The target is an HNH nuclease domain-containing protein from Actinomycetes.

Target sequence: MSSSPESSSGRWFEDIPLPGMDACPQPRPAARRSRPYDSTLPPTSAAIAAFYSRVVRAPGNGCHIWTGAISDGYGRITWRQGGVSRTEYAHRFALLVAGELTDGAIGEHRCNEPLCVRLDPDHLIASTQSANLLYAVACGRTGIIRNTTERHDRHARSLAVREAVSGGWNAKAYAQACGNTAPLDEPPLF

Starting binder sequence: QPVPFRSPDAREALFIIRAMVREEGLEDEFTEEELRRLANQMARSPNGFAMFERILRRRRRRRQQ

The two are predicted to dock like this:
């Protein structure tokens, strides 16, 4: 019984690499933190509990804010597992815990809050369709100087947001942190 | 006065107890439906993890007998 009529599913991806495909940056490997490990291995229960103990939840449909370590404006968590140190962005950790961080997946913040770890269609989702769009975006990230101001502004905002909610949710403090870290868009008043 | 919101919600509790069950090798002692029910109880109870740890110890003892 020959039931495999299309053993090669598409000639174009076997024969000719797309232009610029080999120039696209690959996702940063987790192994840079210590040594190679299976990046899809579920985190330990202790790490998951510690993770959520550092999350402050806004009421209603509000963000769930990571209040631990921050790197380049995003949350970061490091934990030990199987005798090795594992490090991950906090939003990617949330996706990993839920079993949604497959190879090539990108965490997408629909809420535009870099510290949000709420798995919800209005907040943080795993995006796999971005592989083709990531081709252009990842190649654009080769202009690292273009991204320096955005990283600095994001980091400063995230530090202010963490400070605002580290003692518990505070809507006034959160709103002020978001507004106080905005670029100076208002003209000077004389 | 701020109200602490550090206790896990039901979904977070489910992730934690799934990992606890996996670490103990007791996956076959719990159905998914049971874990969801236990996670909901943990989210409503300030002593939820202590309750779950007691359940784990009881199930481990049954397996050893």
């Amino acid at each position: 019984m020959s039931s495999s009529p299309e053993s090669s599913s598409g000639r174009w991806f076997e024969d000719i690499p797309l232009p610029g495909m080999d120039a696209c940056p690959q996702p940063r490997p987790a192994a840079r933190r210590s040594r190679p490990y299976d990046s899809t291995l579920p985190p330990t229960s202790a790490a998951i509990a510690a993770f959520y103990s550092r999350v402050v939840r806004a009421p209603g449909n509000g963000c769930h804010i990571w209040t631990g370590a921050i790197s380049d404006g995003y949350g970061r968590i490091t934990w030990r597992q199987g005798g090795v140190s594992r490090t991950e962005y906090a939003h990617r950790f949330a996706l990993l815990v839920a079993g949604e961080l497959t190879d090539g997946a990108i965490g997408e913040h629909r809420c535009n809050e870099p510290l949000c770890v709420r798995l919800d269609p209005d907040h943080l989702i795993a995006s796999t369709q971005s592989a083709n769009l990531l081709y252009a975006v990842a190649c654009g990230r080769t202009g690292i100087i273009r991204n320096t101001t955005e990283r600095h502004d994001r980091h400063a905002r995230s530090l202010a947001v963490r400070e605002a909610v580290s003692g518990g949710w505070n809507a006034k403090a959160y709103a002020q942190a978001c507004g106080n870290t905005a670029p100076l868009d208002e003209p000077p008043l004389f | 006065q701020p109200v602490p919101f550090r206790s896990p919600d039901a979904r977070e509790a489910l992730f934690i107890i799934r990992a606890m069950v996996r670490e103990e090798g007791l996956e076959d002692e719990f159905t998914e439906e049971e874990l969801r029910r236990l996670a909901n109880q943990m989210a409503r109870s300030p002593n939820g993890f202590a309750m779950f740890e007691r359940i784990l110890r009881r199930r481990r003892r049954r397996r050893q007998q």

All structures and binding effects here come from computation rather than measurement, so they may be mistaken.

What does R6F/E23L do to the binder, whose loop residue R6 hydrogen-bonds to the backbone of target S166, and whose E23, in helix 1, rests against target T44 and S45 and hydrogen-bonds to the backbone and side chain of S45? Predicted affinity decreases sharply, and the starting design remains the baseline. The mutant has no reliable placement on the target. Neither new side chain can form hydrogen bonds, a plausible cost, though the two effects cannot be separated.

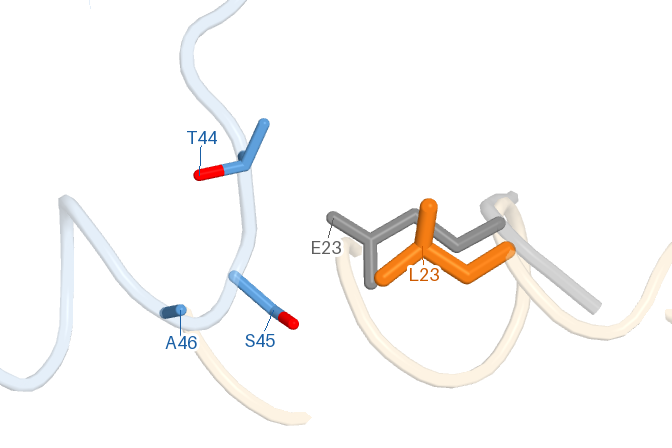
E23L is overlaid on the baseline pose, with the old side chain gray, the new one orange, and target T44, S45 and A46 blue. These views use one predicted model apiece and draw its polar contacts as dashes; only those that persist from model to model count as bonds in the text.

In helix 1, binder E12 lies against target Y52 and forms a salt bridge with target R57, so how does E12N fare? It is a far poorer predicted binder, with no dependable bound structure. Asparagine is shorter and neutral, so the lost charge pairing is the likely cause.

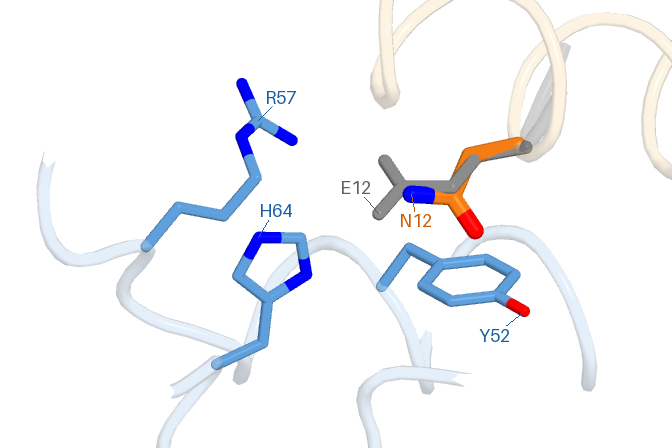
E12N is overlaid on the baseline pose beside target Y52, R57 and H64.

What about F5M, at a binder loop position that makes no consistent contact with the target? This mutation is expected to hurt a great deal, and the binder's position becomes uncertain. The contacts do not explain why.

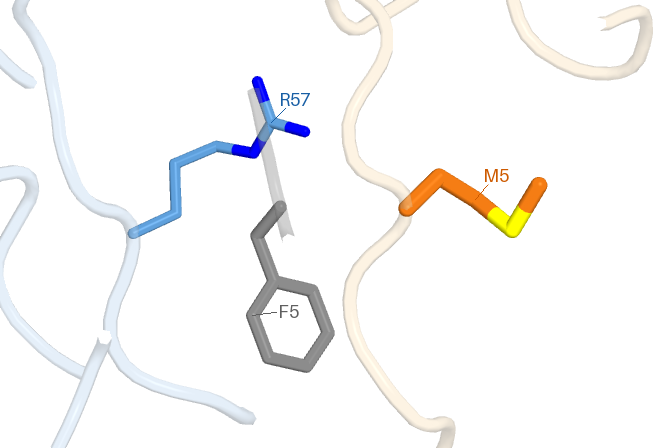
F5M is superimposed on the baseline pose near target R57.

How does the complex respond to A19V/E23D in helix 1, where binder A19 sits against target S45 and binder E23 hydrogen-bonds to that same serine? The pair is predicted to destabilize it severely, leaving no clear binding mode. Branched valine may crowd the serine, and aspartate keeps the charge with less reach, but either could be responsible.

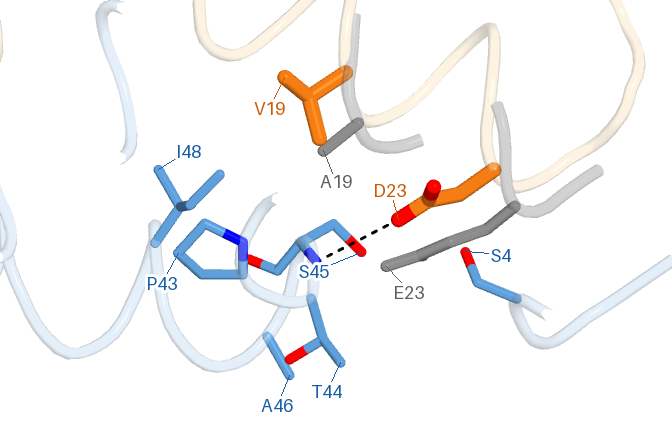
A19V/E23D is shown with target residues including P43, T44, S45 and I48.

Binder I16, in helix 1, nestles against target I48 and A49, so what follows from I16R? Predicted affinity decreases steeply, and the mutant cannot be placed with any certainty. A long, charged side chain is probably hard to accommodate on this nonpolar patch.

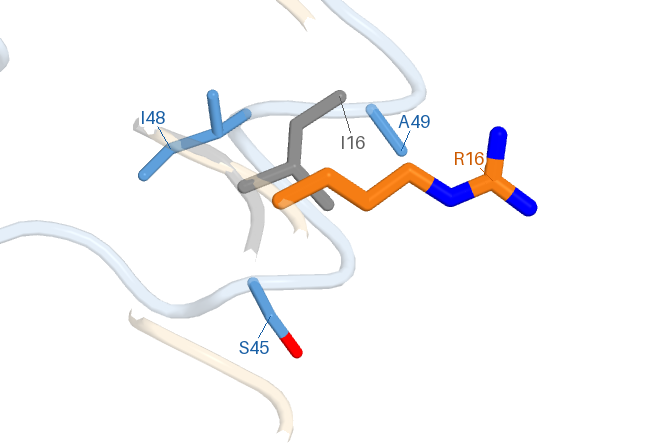
I16R is overlaid on the baseline pose with target S45, I48 and A49.

What happens with S7W/M20S, given that the binder's loop residue S7 hydrogen-bonds through its backbone to target R57, and its helix 1 residue M20 leans on target S45? The result is a much poorer predicted binder without a trustworthy pose. Tryptophan may be awkward in the loop, or serine may supply too little of methionine's packing surface.

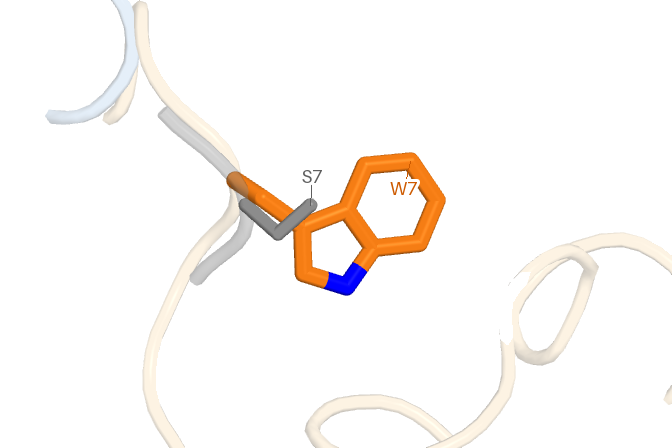
S7W is overlaid on the baseline pose, with no target residue near enough to draw.

How does F49Y fare, in the binder's helix 3, where the phenylalanine has no lasting contact with the target? It is expected to help, and this mutant becomes the baseline. The tyrosine only grazes target S45 and A49, while the binder shifts and its E23 loses contact with target T44. The added hydroxyl may suit a partly exposed edge of the interface, but such light contacts do not establish a reason.

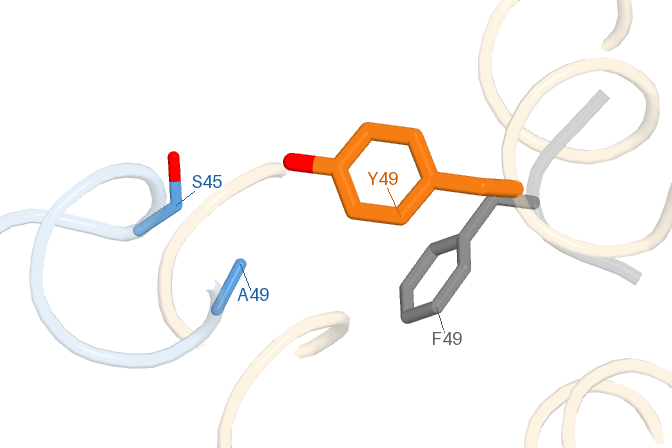
F49Y is shown with target S45 and A49.

Binder A19 and M20 both rest on target S45, so what is the effect of A19T/M20L? Together they are predicted to destabilize the complex greatly, and no convincing pose emerges. Both introduce branching, which might fit badly where the helix passes the serine, although neither is tested alone.

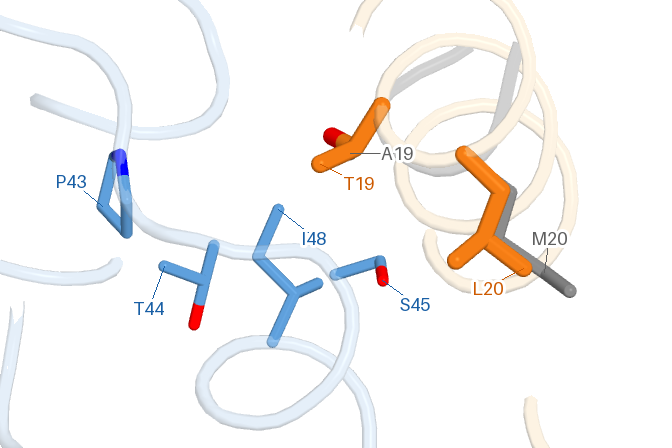
A19T/M20L is superimposed on the baseline pose with target P43, T44, S45 and I48.

What comes of E12G/M20F, which changes both the binder's salt-bridge partner for target R57 and its methionine on target S45? Predicted affinity decreases by a wide margin, and the bound arrangement is unclear. Glycine removes the charge, as E12N does, and can loosen a helix. A rigid ring at position 20 may add to the cost.

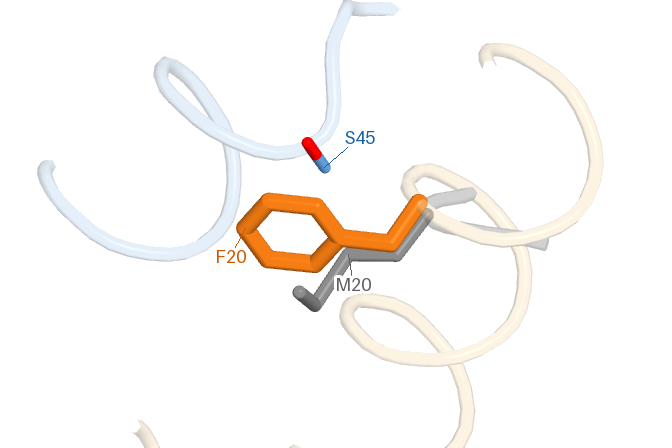
M20F is overlaid on the baseline pose next to target S45.

What if the binder's methionine against target S45 changes alone, as M20T? This is expected to hurt. Threonine merely brushes S45, and the binder shifts, bringing its E23 back against target T44. The shorter, branched residue probably cannot match the packing of flexible methionine, and it is also less suited to a helix.

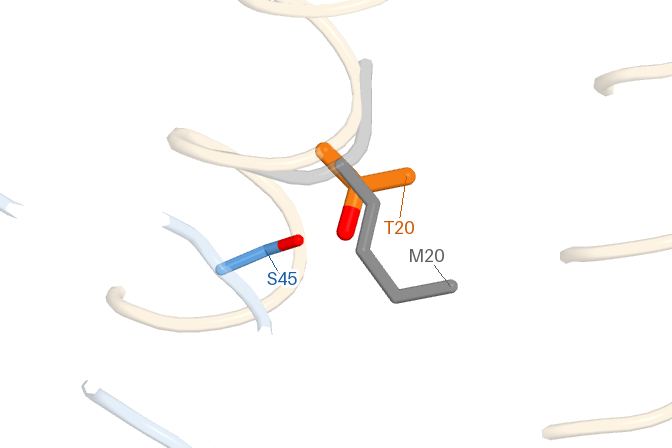
M20T is shown beside target S45.

How does I16A affect the binder, whose isoleucine covers target I48 and A49? The mutant is a far poorer predicted binder. It adopts a different pose, with A16 against target Y52. A methyl group seems too small to fill the original site, which together with I16R suggests a need for nonpolar bulk.

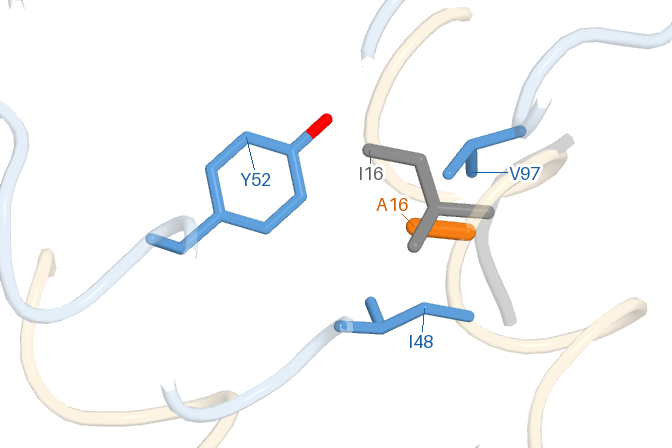
I16A is shown with target I48, Y52 and V97, with the old binder overlaid on the new pose.

What does S7Q do at the binder loop position whose backbone hydrogen-bonds to target R57? Predicted affinity is essentially unchanged, and the baseline keeps its serine. The binder shifts, with Q7 only skimming R57, and binder F5 loses a contact it has with target S53 in the baseline. Neither that contact nor the backbone bond appears indispensable.

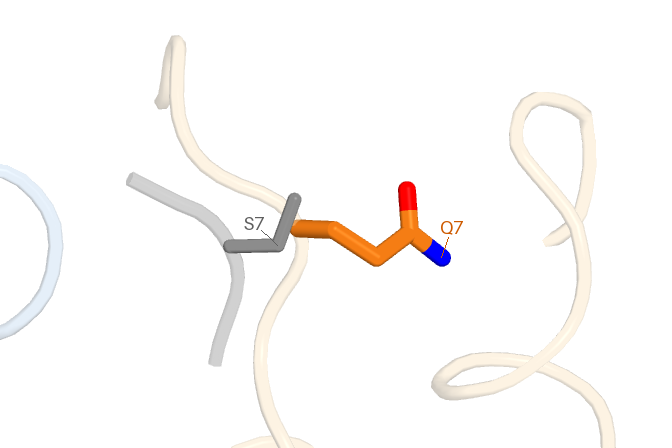
S7Q is shown with no target residue close enough to draw.

With binder S7 bonded through its backbone to target R57, and its loop neighbour P8 only just reaching that arginine, how does S7G/P8F turn out? It is predicted to stabilize the complex, and both mutations join F49Y in the baseline. G7 keeps the backbone hydrogen bond and F8 settles against target A49 and Y52, while binder F5 leaves target S53. The new aromatic packing is a plausible benefit, and glycine may let the loop adjust, but neither mutation can be credited alone.

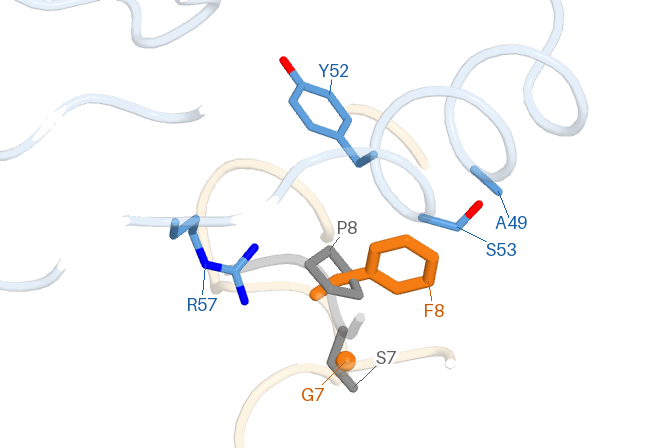
S7G/P8F is shown with target A49, Y52, S53 and R57.

What does E23D do by itself, when the binder's glutamate in this baseline lies against target T44 and S45 and hydrogen-bonds to S45? Predicted affinity decreases. Aspartate retains the hydrogen bonds to the serine's backbone and side chain but loses the packing, while binder I16 gains contact with target Y52. Glutamate's extra methylene probably lets it pack and bond at once.

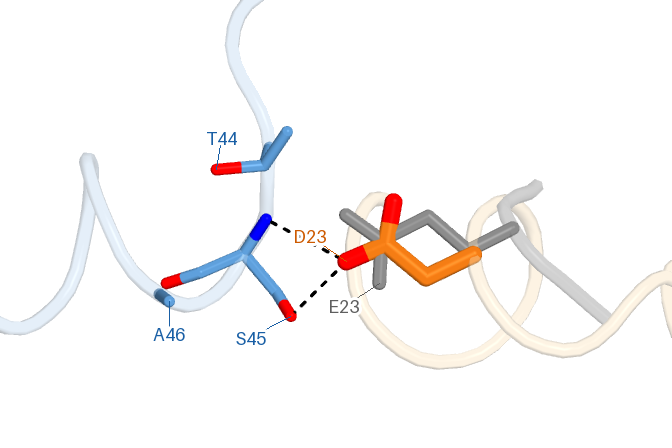
E23D is shown with target T44, S45 and A46.

How does I16V compare with the binder's isoleucine on target I48 and A49? It is expected to make little difference, so the baseline retains I16. Valine touches the same residues in a shifted pose, and binder F8 picks up contact with target S53. Unlike alanine or arginine, valine apparently preserves enough of the branched, nonpolar shape.

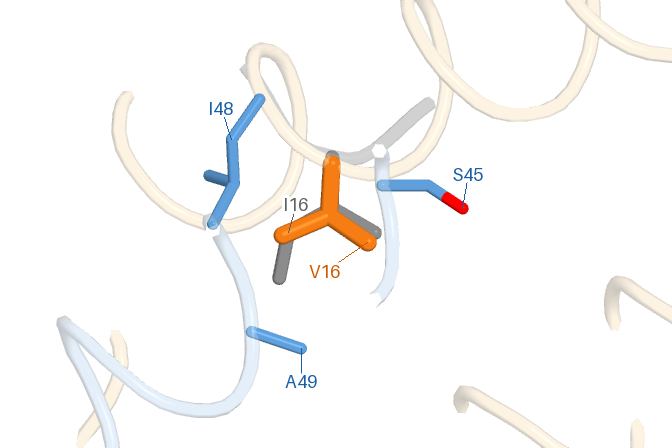
I16V is shown with target S45, I48 and A49.

Binder A19 sets its methyl group against target S45, so what results from A19G? The mutation is predicted to destabilize the complex strongly, with no well-defined pose. Glycine removes that packing and makes a helix more flexible, and either could matter. Alongside the valine and threonine double mutants, this suggests a preference for a small, helix-forming side chain.

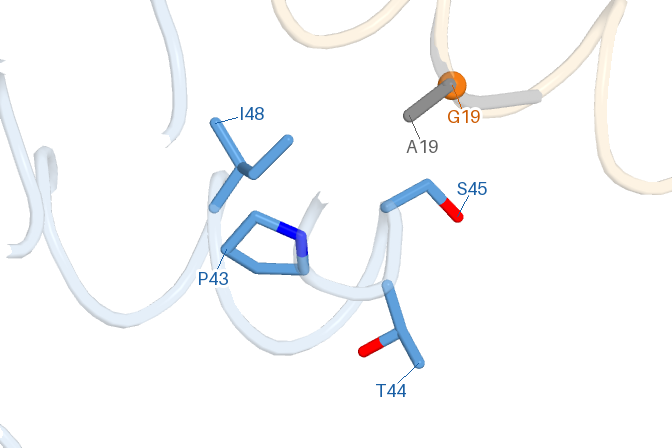
A19G is overlaid on the baseline pose with target P43, T44, S45 and I48.

What is the effect of F15I/M20A in helix 1, where binder F15 spans target Y52, V97 and A98 and binder M20 meets target S45? The mutant is a poorer predicted binder and is not kept. I15 contacts target I48 and Y52 but no longer V97 or A98, and A20 hardly reaches S45. As the binder shifts, its R11 loses a hydrogen bond to the backbone of target L119, its F5 meets target S53, and its R6 contacts target R57 and bonds to the backbone of target V55. These gains seem not to repay the losses, though each mutation's share is unknown.

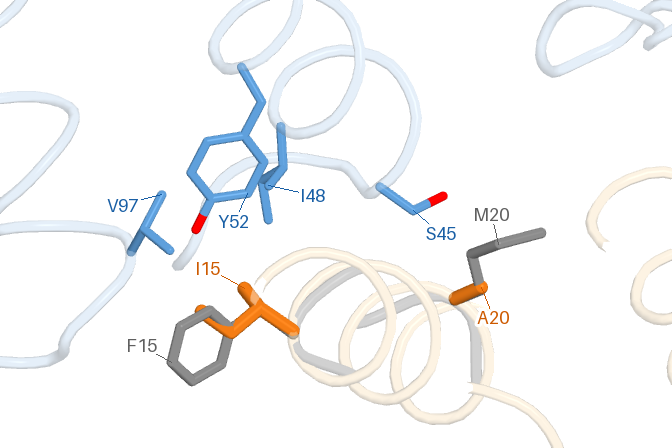
F15I/M20A is shown with target S45, I48, Y52 and V97, with the old binder overlaid on the new pose.

The best design overall carries S7G/P8F/F49Y. It is a far better predicted binder than the starting design, and its interface is modelled with confidence.

Final binder sequence: QPVPFRGFDAREALFIIRAMVREEGLEDEFTEEELRRLANQMARSPNGYAMFERILRRRRRRRQQ

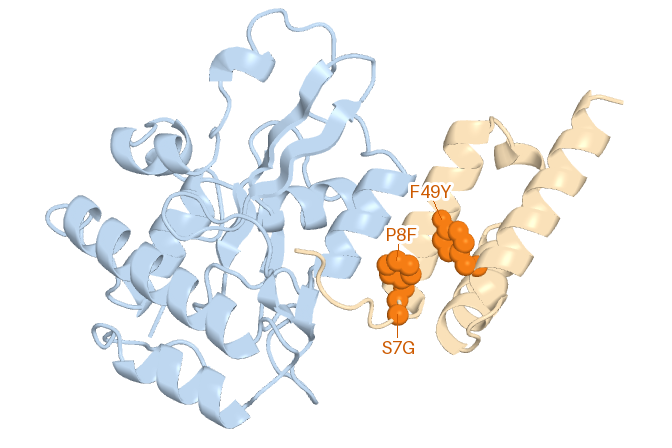
The whole final complex is shown with the target pale blue, the binder pale orange, and side chains that differ from the start as orange spheres.

Against this target, the predictions favor a binder whose helix 1 presents a nonpolar centre flanked by polar contacts. At the centre, they favor an aromatic F15 across target Y52, V97 and A98, although it is changed only in a double mutant, and isoleucine or valine at position 16 on target I48 and A49. On one side, acidic E12 pairs with target R57, and R11 bonds to the backbone of target L119. On the other, small A19, flexible M20 and long, acidic E23 surround target S45, while R22 meets target P42 and P43. The roles of the two binder arginines rest on modelled contacts alone.

Outside that helix, the predictions favor the loop pair G7 and F8, which puts a ring on target A49 and Y52, and tyrosine at binder position 49. They also favor phenylalanine over methionine at binder position 5, for reasons the contacts leave open. They argue against removing the binder's charge at position 12, putting arginine or alanine at 16, using glycine at 19, or shortening the side chains at 20 and 23. Branched residues at 19 also look unfavorable, though that evidence comes only from paired mutations.